# Nanobody substitutions against a Tenacibaculum maritimum DUF3892 protein

A tryptophan on a β-strand sits at the heart of this site on the DUF3892 domain-containing protein from Tenacibaculum maritimum. The binder is a 122-residue nanobody. All structures and binding effects here are computed rather than measured, so they may be mistaken.

Target sequence: MATYGISGAWEDATGAITHYTLHLIINHQIRKASIETKADVIQLVNNPKNTVNTLTWDYSSCNWKYGKTVHTVTRNNDTYLRSGPNNQQTDNLKHLIHYLI

Starting nanobody: QWQLVESGGGLVQAGGSLRLSCTASGFTVSRGAMGWYRQTAGNEREWVAAIFPDGKTMYADSVKGRFTISRDNAKNTVYLQMNSLKPEDTAVYYCAAIAPREDDGSFLHEYWGQGTPVTVSS

Predicted starting complex, target first:
């Protein structure tokens, strides 16, 4: 069982997410950062042994804040990463650091 | 120290080619999202191309088919091959990265080179 955080994403010219920044979390400590493809992160989230949350940098405390749990949604044979409450289906992944590629 | 050093800029006639190089120290290019940007006087920097750790490349529409980004992991260097150059490609070209540091990989850092000027004459 492993815990990860997603802190940012890259978009192509159509607005589709291509990559995420991913952090390994051990004992509530954010350990390693890497840049992973969307496909690899989807597989990681789909593994029930893993827990994946969003991470946002809080400038006032100079620290990471844990966000909501990330899950997958499949529509028309395309799979997406989503977070947020069911009644407010907001994509918090759109609010992470978005790198202009 | 962490730095990006660009080279290979210069003066070239329209239709010509140049290859820009960007050598990194203090972090590994294959772990980073590496990119090229360009800037003309009085304007904001414009993204040109990117290469990701998995090897995926992306290009701005204005350069697709003419420019190729690549990297040599053994030399810790990223390249921009610029073919069929046009006067509107004239700019200062910057190498940039989002990457973990070699000595502390828990955080991603943004790195920028100092720029290399490219002039394409008509």
């Amino acid at each position: 069982m492993a815990t990860y955080g997603i802190s940012g994403a890259w978009e192509d010219a159509t607005g589709a997410i291509t990559h995420y920044t991913l952090h390994l979390i051990i004992n509530h400590q954010i350990r390693k950062a890497s840049i992973e493809t969307k496909a690899d992160v989807i597989q990681l989230v789909n593994n029930p042994k893993n827990t994946v949350n969003t991470l946002t940098w809080d400038y006032s405390s100079c620290n990471w804040k844990y966000g909501k749990t990330v899950h997958t949604v499949t529509r028309n044979n395309d799979t997406y990463l989503r977070s947020g409450p069911n009644n407010q289906q907001t994509d918090n992944l759109k609010h992470l650091i978005h790198y202009l590629i | 120290q962490w730095q990006l050093v660009e080279s290979g800029g210069g003066l070239v006639q329209a239709g010509g080619s140049l290859r820009l190089s960007c050598t990194a120290s203090g972090f590994t290019v294959s772990r980073g999202a590496m990119g090229w940007y360009r800037q003309t006087a009085g304007n904001e920097r414009e993204w040109v191309a990117a290469i990701f750790p998995d090897g995926k490349t992306m290009y701005a529409d204005s350069v697709k088919g003419r420019f190729t980004i690549s990297r040599d992991n053994a030399k810790n260097t990223v390249y921009l091959q610029m073919n069929s150059l046009k006067p509107e490609d004239t700019a200062v070209y910057y190498c940039a990265a989002i990457a973990p540091r070699e000595d502390d990989g828990s955080f991603l850092h943004e790195y920028w080179g100092q720029g290399t000027p490219v002039t394409v004459s008509s």

Numbering runs sequentially along each chain, without an antibody scheme. In the starting model, target W10 touches binder A33 in CDR1, F52 in CDR2 and I98 in CDR3. Each mutant is made from and compared with the baseline, meaning the best design so far.

## F107M

When it comes to F107M, predicted binding stays about where it was. In CDR3, F107 rests against target W57 and W64, and methionine reaches both. A flexible hydrophobic chain seems able to stand in for the ring, but the baseline keeps F107.

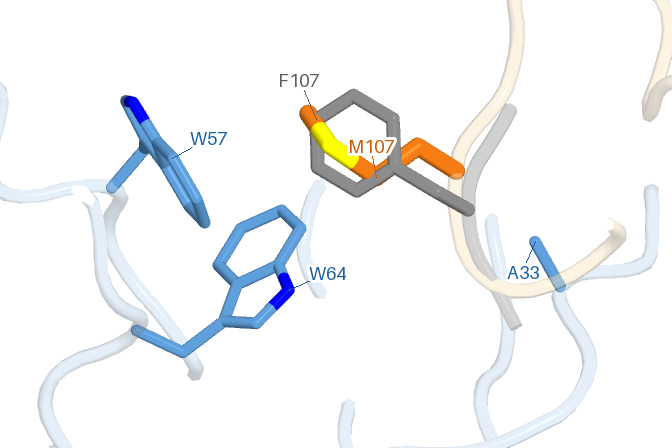
F107M near target A33, W57 and W64, with the old side chain gray, the new one orange and target residues blue. Here and below, any dashes link polar atoms that lie close in one sampled model; the text goes by what most predictions agree on, which may be fewer bonds.

## D54Q and I98V

So, the D54Q and I98V mutant versus the baseline: they are predicted to bind about equally. In CDR2, glutamine trades aspartate's hydrogen bond to target H19 for one to the backbone of target I35, while staying against T37. The smaller valine still touches target W10 and Y99. Neither substitution is kept.

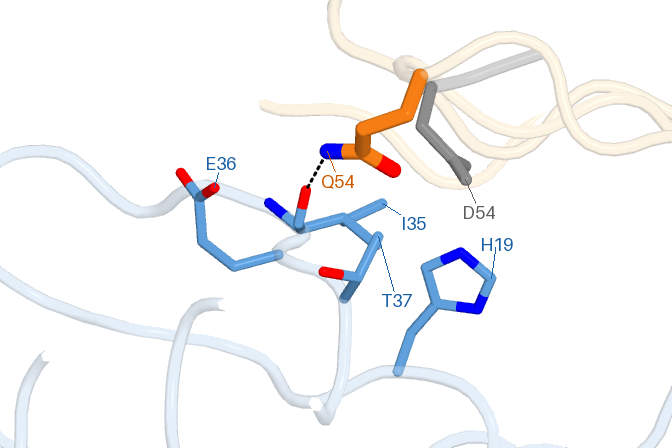
D54Q with target H19, I35, E36 and T37.

## R31Y and I98M

R31Y with I98M against the baseline is roughly a tie in computed binding. Binder R31 in CDR1 only grazes target A33 and I35, whereas tyrosine lies against target K32. Methionine preserves the contacts with target W10 and Y99, and binder L108 also reaches W10. The added contacts bring no clear benefit, so the baseline stands.

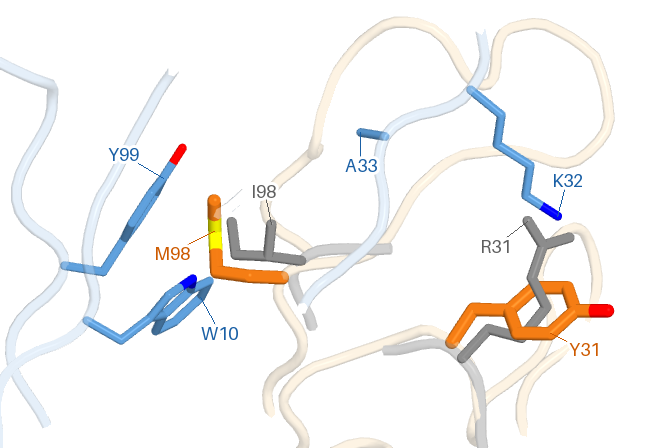
R31Y and I98M with target W10, K32, A33 and Y99.

## M58K and P100V

For this target, M58K with P100V is predicted to be strongly unfavorable. M58 in CDR2 lies across target D12, T18 and I101, while P100 in CDR3 just brushes target A33. The mutant cannot be placed reliably. Losing methionine's packing or proline's restraint on the loop could be responsible.

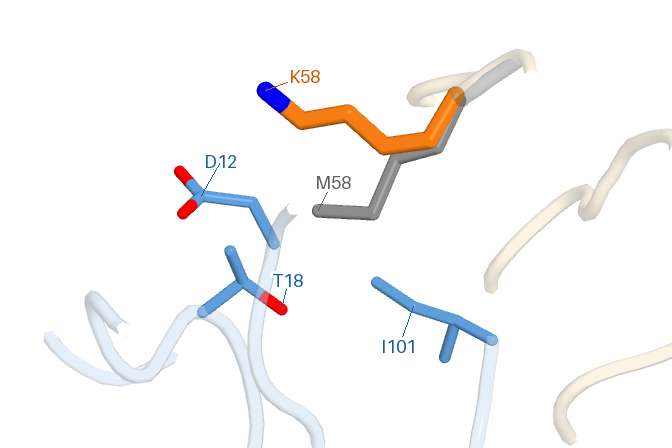
M58K laid onto the earlier design's pose, with target D12, T18 and I101.

## R31T and F52R

With R31T and F52R, interaction with the target is expected to be heavily disfavored. Binder R31 hardly engages, but F52 nestles among target W10, H19 and I101. No dependable complex emerges. A charge in that largely nonpolar patch is the likelier culprit, though the pair is not separated.

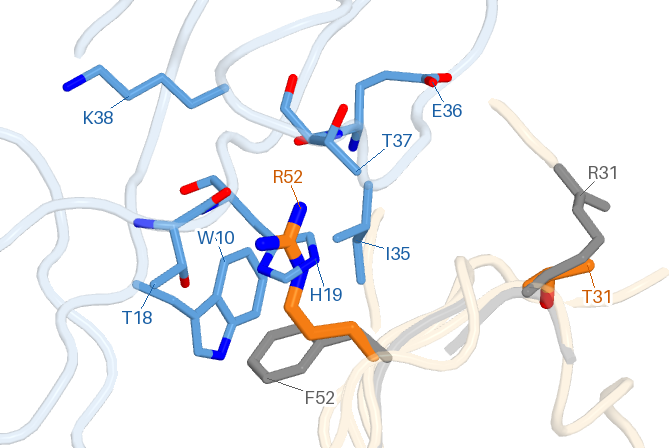
F52R and R31T overlaid on the earlier pose, with target residues including W10, H19 and I35.

## F52I and F107V

What happens to predicted binding with F52I and F107V is that it drops sharply. The mutant loses the ring facing target W10, H19 and I101 and the ring facing W57 and W64, and its placement is uncertain. Short, branched side chains may be unable to fill one or both spaces despite being hydrophobic.

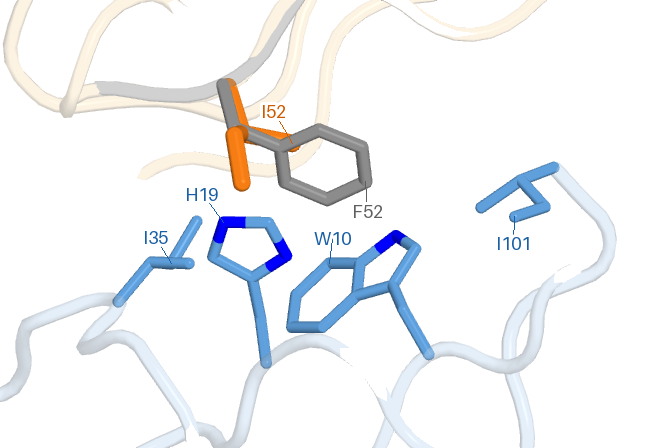
F52I superimposed on the earlier pose, with target W10, H19, I35 and I101.

## M58L and S106Y

Now, with M58L and S106Y, modelled binding gets worse. In the baseline, M58 contacts target D12, T18 and I101, and S106 in CDR3 hydrogen-bonds to target R31, backbone to backbone. A bulky tyrosine might hinder that close approach, but there is no trustworthy structure to confirm it.

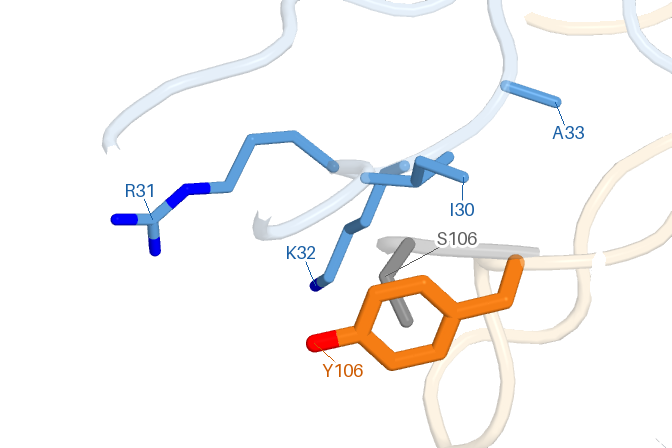
S106Y with target I30, R31, K32 and A33.

## P53D

Set the P53D mutant beside the baseline, and it is predicted to bind far more weakly. P53 in CDR2 leans on target I35, and the mutant has no convincing bound position. Aspartate probably suits that hydrophobic neighbor poorly, and it may also loosen the loop carrying F52.

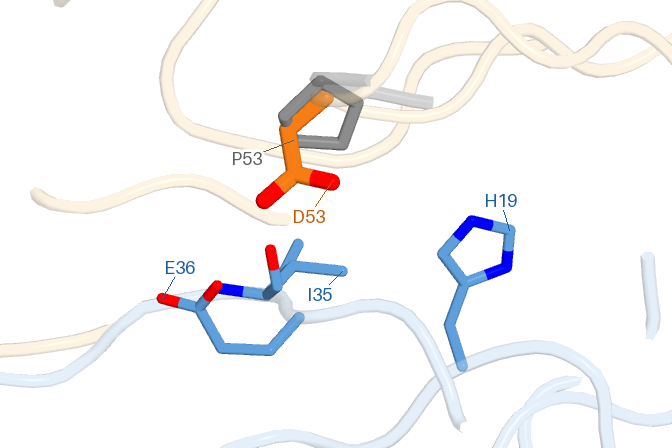
P53D laid onto the earlier pose, with target H19, I35 and E36.

## S106Y and F107G

S106Y with F107G versus the baseline: the predicted advantage goes to the baseline. Glycine removes the side chain that meets target W57 and W64, while tyrosine adds bulk beside target R31. Either could hurt, and the new contacts cannot be read with confidence.

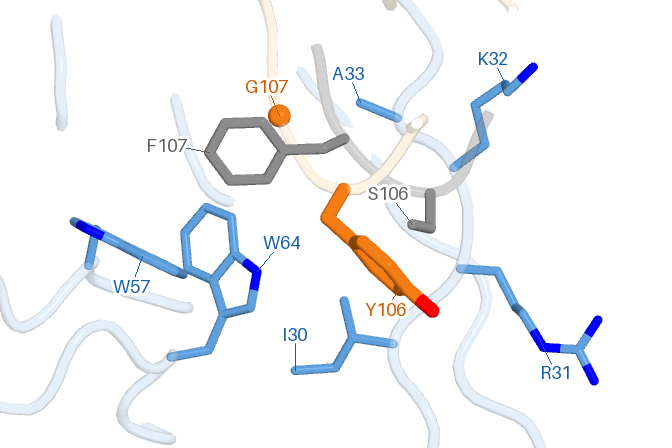
S106Y and F107G with target I30 through A33, W57 and W64.

## I98L and L108Y

The pairing of I98L and L108Y computes as very unfavorable. I98 ordinarily meets target W10 and Y99, and L108 in CDR3 fits against target T21 and A33. The mutant's docking is unresolved. Since valine and methionine appear tolerated at binder position 98, an oversized tyrosine at 108 is the more plausible cause.

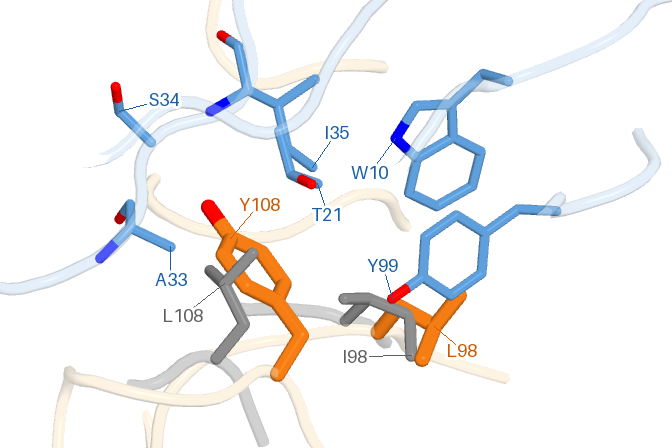
L108Y and I98L with target residues including W10, T21, A33 and Y99.

## S106F

Under S106F, the interaction is expected to be disfavored. Serine's contact with target R31 runs through the backbone, and the model is too uncertain to show whether it survives. This substitution stands alone, so it suggests that a large ring fits poorly here. The starting design remains the baseline.

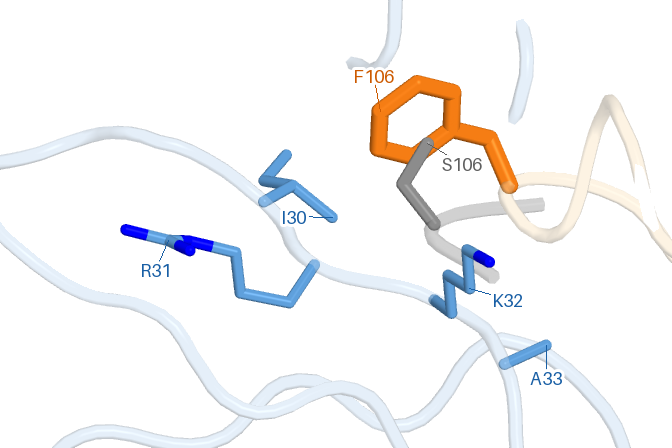
S106F with target I30, R31, K32 and A33.

## M58R and I98W

What happens with M58R and I98W is that predicted binding goes up. Tryptophan keeps the contacts with target W10 and Y99 and extends to I101, which binder A50 now touches too. Arginine exchanges methionine's packing for a hydrogen bond to the backbone of target I101. Broader hydrophobic coverage, the new polar link or both could explain the gain. Both substitutions enter the baseline.

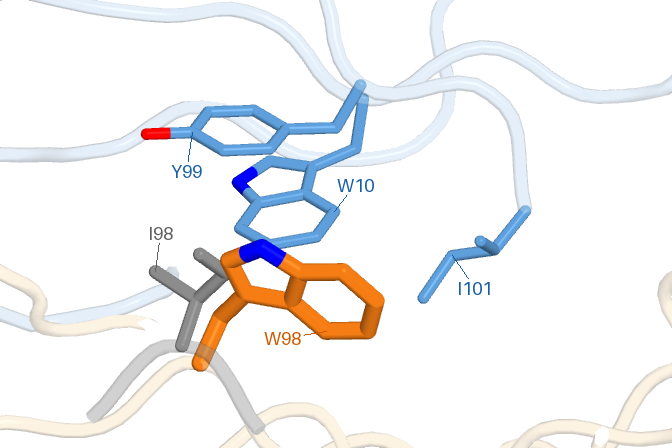
I98W with target W10, Y99 and I101.

## R58Q and L108S

When it comes to R58Q and L108S, computed binding gets much worse. In the new baseline, R58 bonds to the target I101 backbone, and L108 sits among target W10, T21, A33 and I35. No reliable arrangement is found for the mutant. Serine would plausibly leave that patch unfilled, and glutamine may lack arginine's reach.

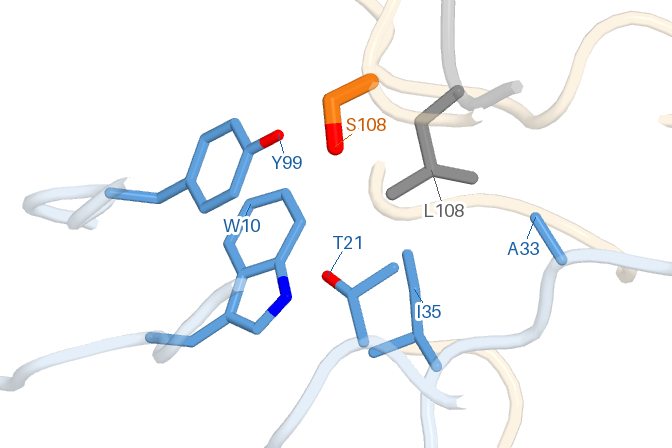
L108S overlaid on the earlier pose, with target W10, T21, A33, I35 and Y99.

## F52L and S106R

So, F52L with S106R versus the baseline: the mutant is predicted to bind more weakly. Leucine retains target H19 but loses W10 and I101. The backbone at binder position 106, bonded to target H23 in this baseline, adds a bond to W64, and binder D54 settles against target H19. The lost aromatic packing may outweigh these additions, although arginine's bulk could also cost something.

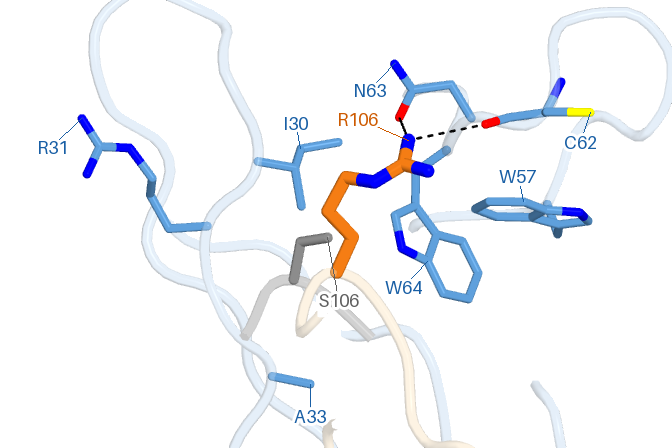
S106R with target residues including I30, R31, W57 and W64.

## R58L and S106Y

R58L with S106Y against the baseline gives a large predicted advantage to the baseline. Leucine cannot make arginine's hydrogen bond and only skims target D12 and I101. Tyrosine lies on target I30 and R31, but the bond to H23 disappears. Binder K56 gains contact with target H19, and binder L108 with target Y99, apparently too little to compensate.

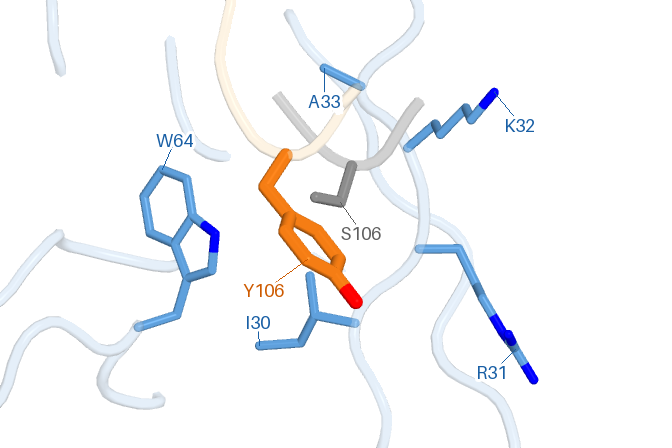
S106Y with target I30 through A33 and W64.

## R58H and W98L

Toward this target, R58H with W98L is modelled as unfavorable. Histidine touches target I101 without bonding to its backbone. Leucine keeps target W10 and Y99, but both it and binder A50 lose I101. This undoes the contacts gained with M58R and I98W, suggesting that engaging I101 matters.

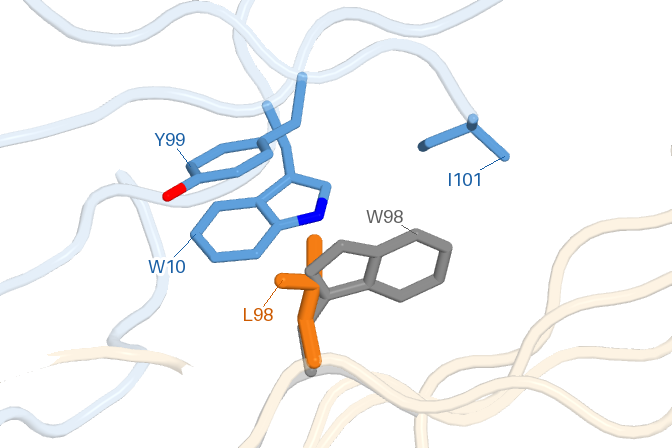
W98L with target W10, Y99 and I101.

## G105D

Under G105D, interaction with the target is predicted to be favored. G105 in CDR3 pairs with the backbone of target A33. Aspartate keeps that bond, adds hydrogen bonding to the target K32 backbone, rests against target R31 and K32, and forms a salt bridge with that arginine. A negative charge seems well matched to this basic stretch. Binder R58 also gains a bond to the target E11 backbone, and the binder S106 backbone bonds to target W64. G105D is kept.

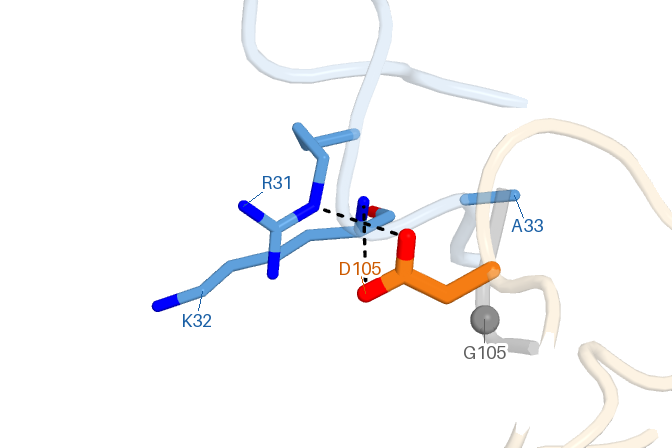
G105D with target R31, K32 and A33.

## M58R, I98W and G105D together

The best design in the series carries M58R, I98W and G105D. Its predicted binding is far better than the start's, with moderate confidence in the modelled interface.

Final nanobody: QWQLVESGGGLVQAGGSLRLSCTASGFTVSRGAMGWYRQTAGNEREWVAAIFPDGKTRYADSVKGRFTISRDNAKNTVYLQMNSLKPEDTAVYYCAAWAPREDDDSFLHEYWGQGTPVTVSS

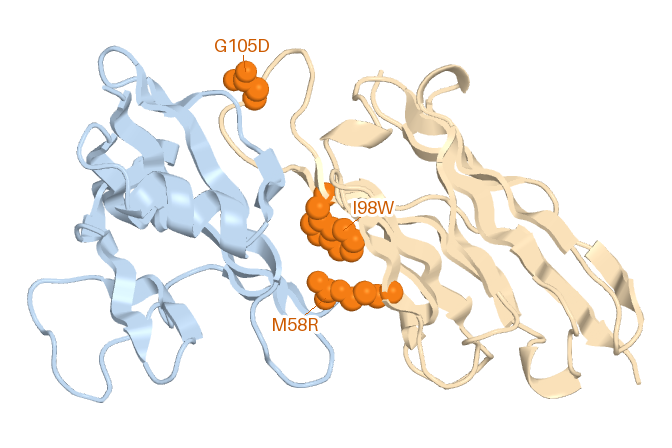
The whole final complex, with the target pale blue, the binder pale orange and side chains that differ from the start as orange spheres.

## What this target wants

The predictions favor aromatic side chains around target W10 and I101, supplied by binder F52 and W98, with nonpolar P53 and L108 against target I35. They also favor arginine at binder position 58, reaching the target backbone, though its benefit is never separated from that of W98. Along CDR3, they favor aspartate at 105 beside target R31 and K32, a small serine at 106, and a sizable hydrophobic residue, phenylalanine or methionine, at 107 against target W64.

The clearest things to avoid are aspartate at binder position 53 and phenylalanine at 106, each predicted to weaken binding by itself. Paired substitutions also argue, less directly, against replacing F52 or L108, shrinking 107 to valine or glycine, and putting other bulky residues at 106.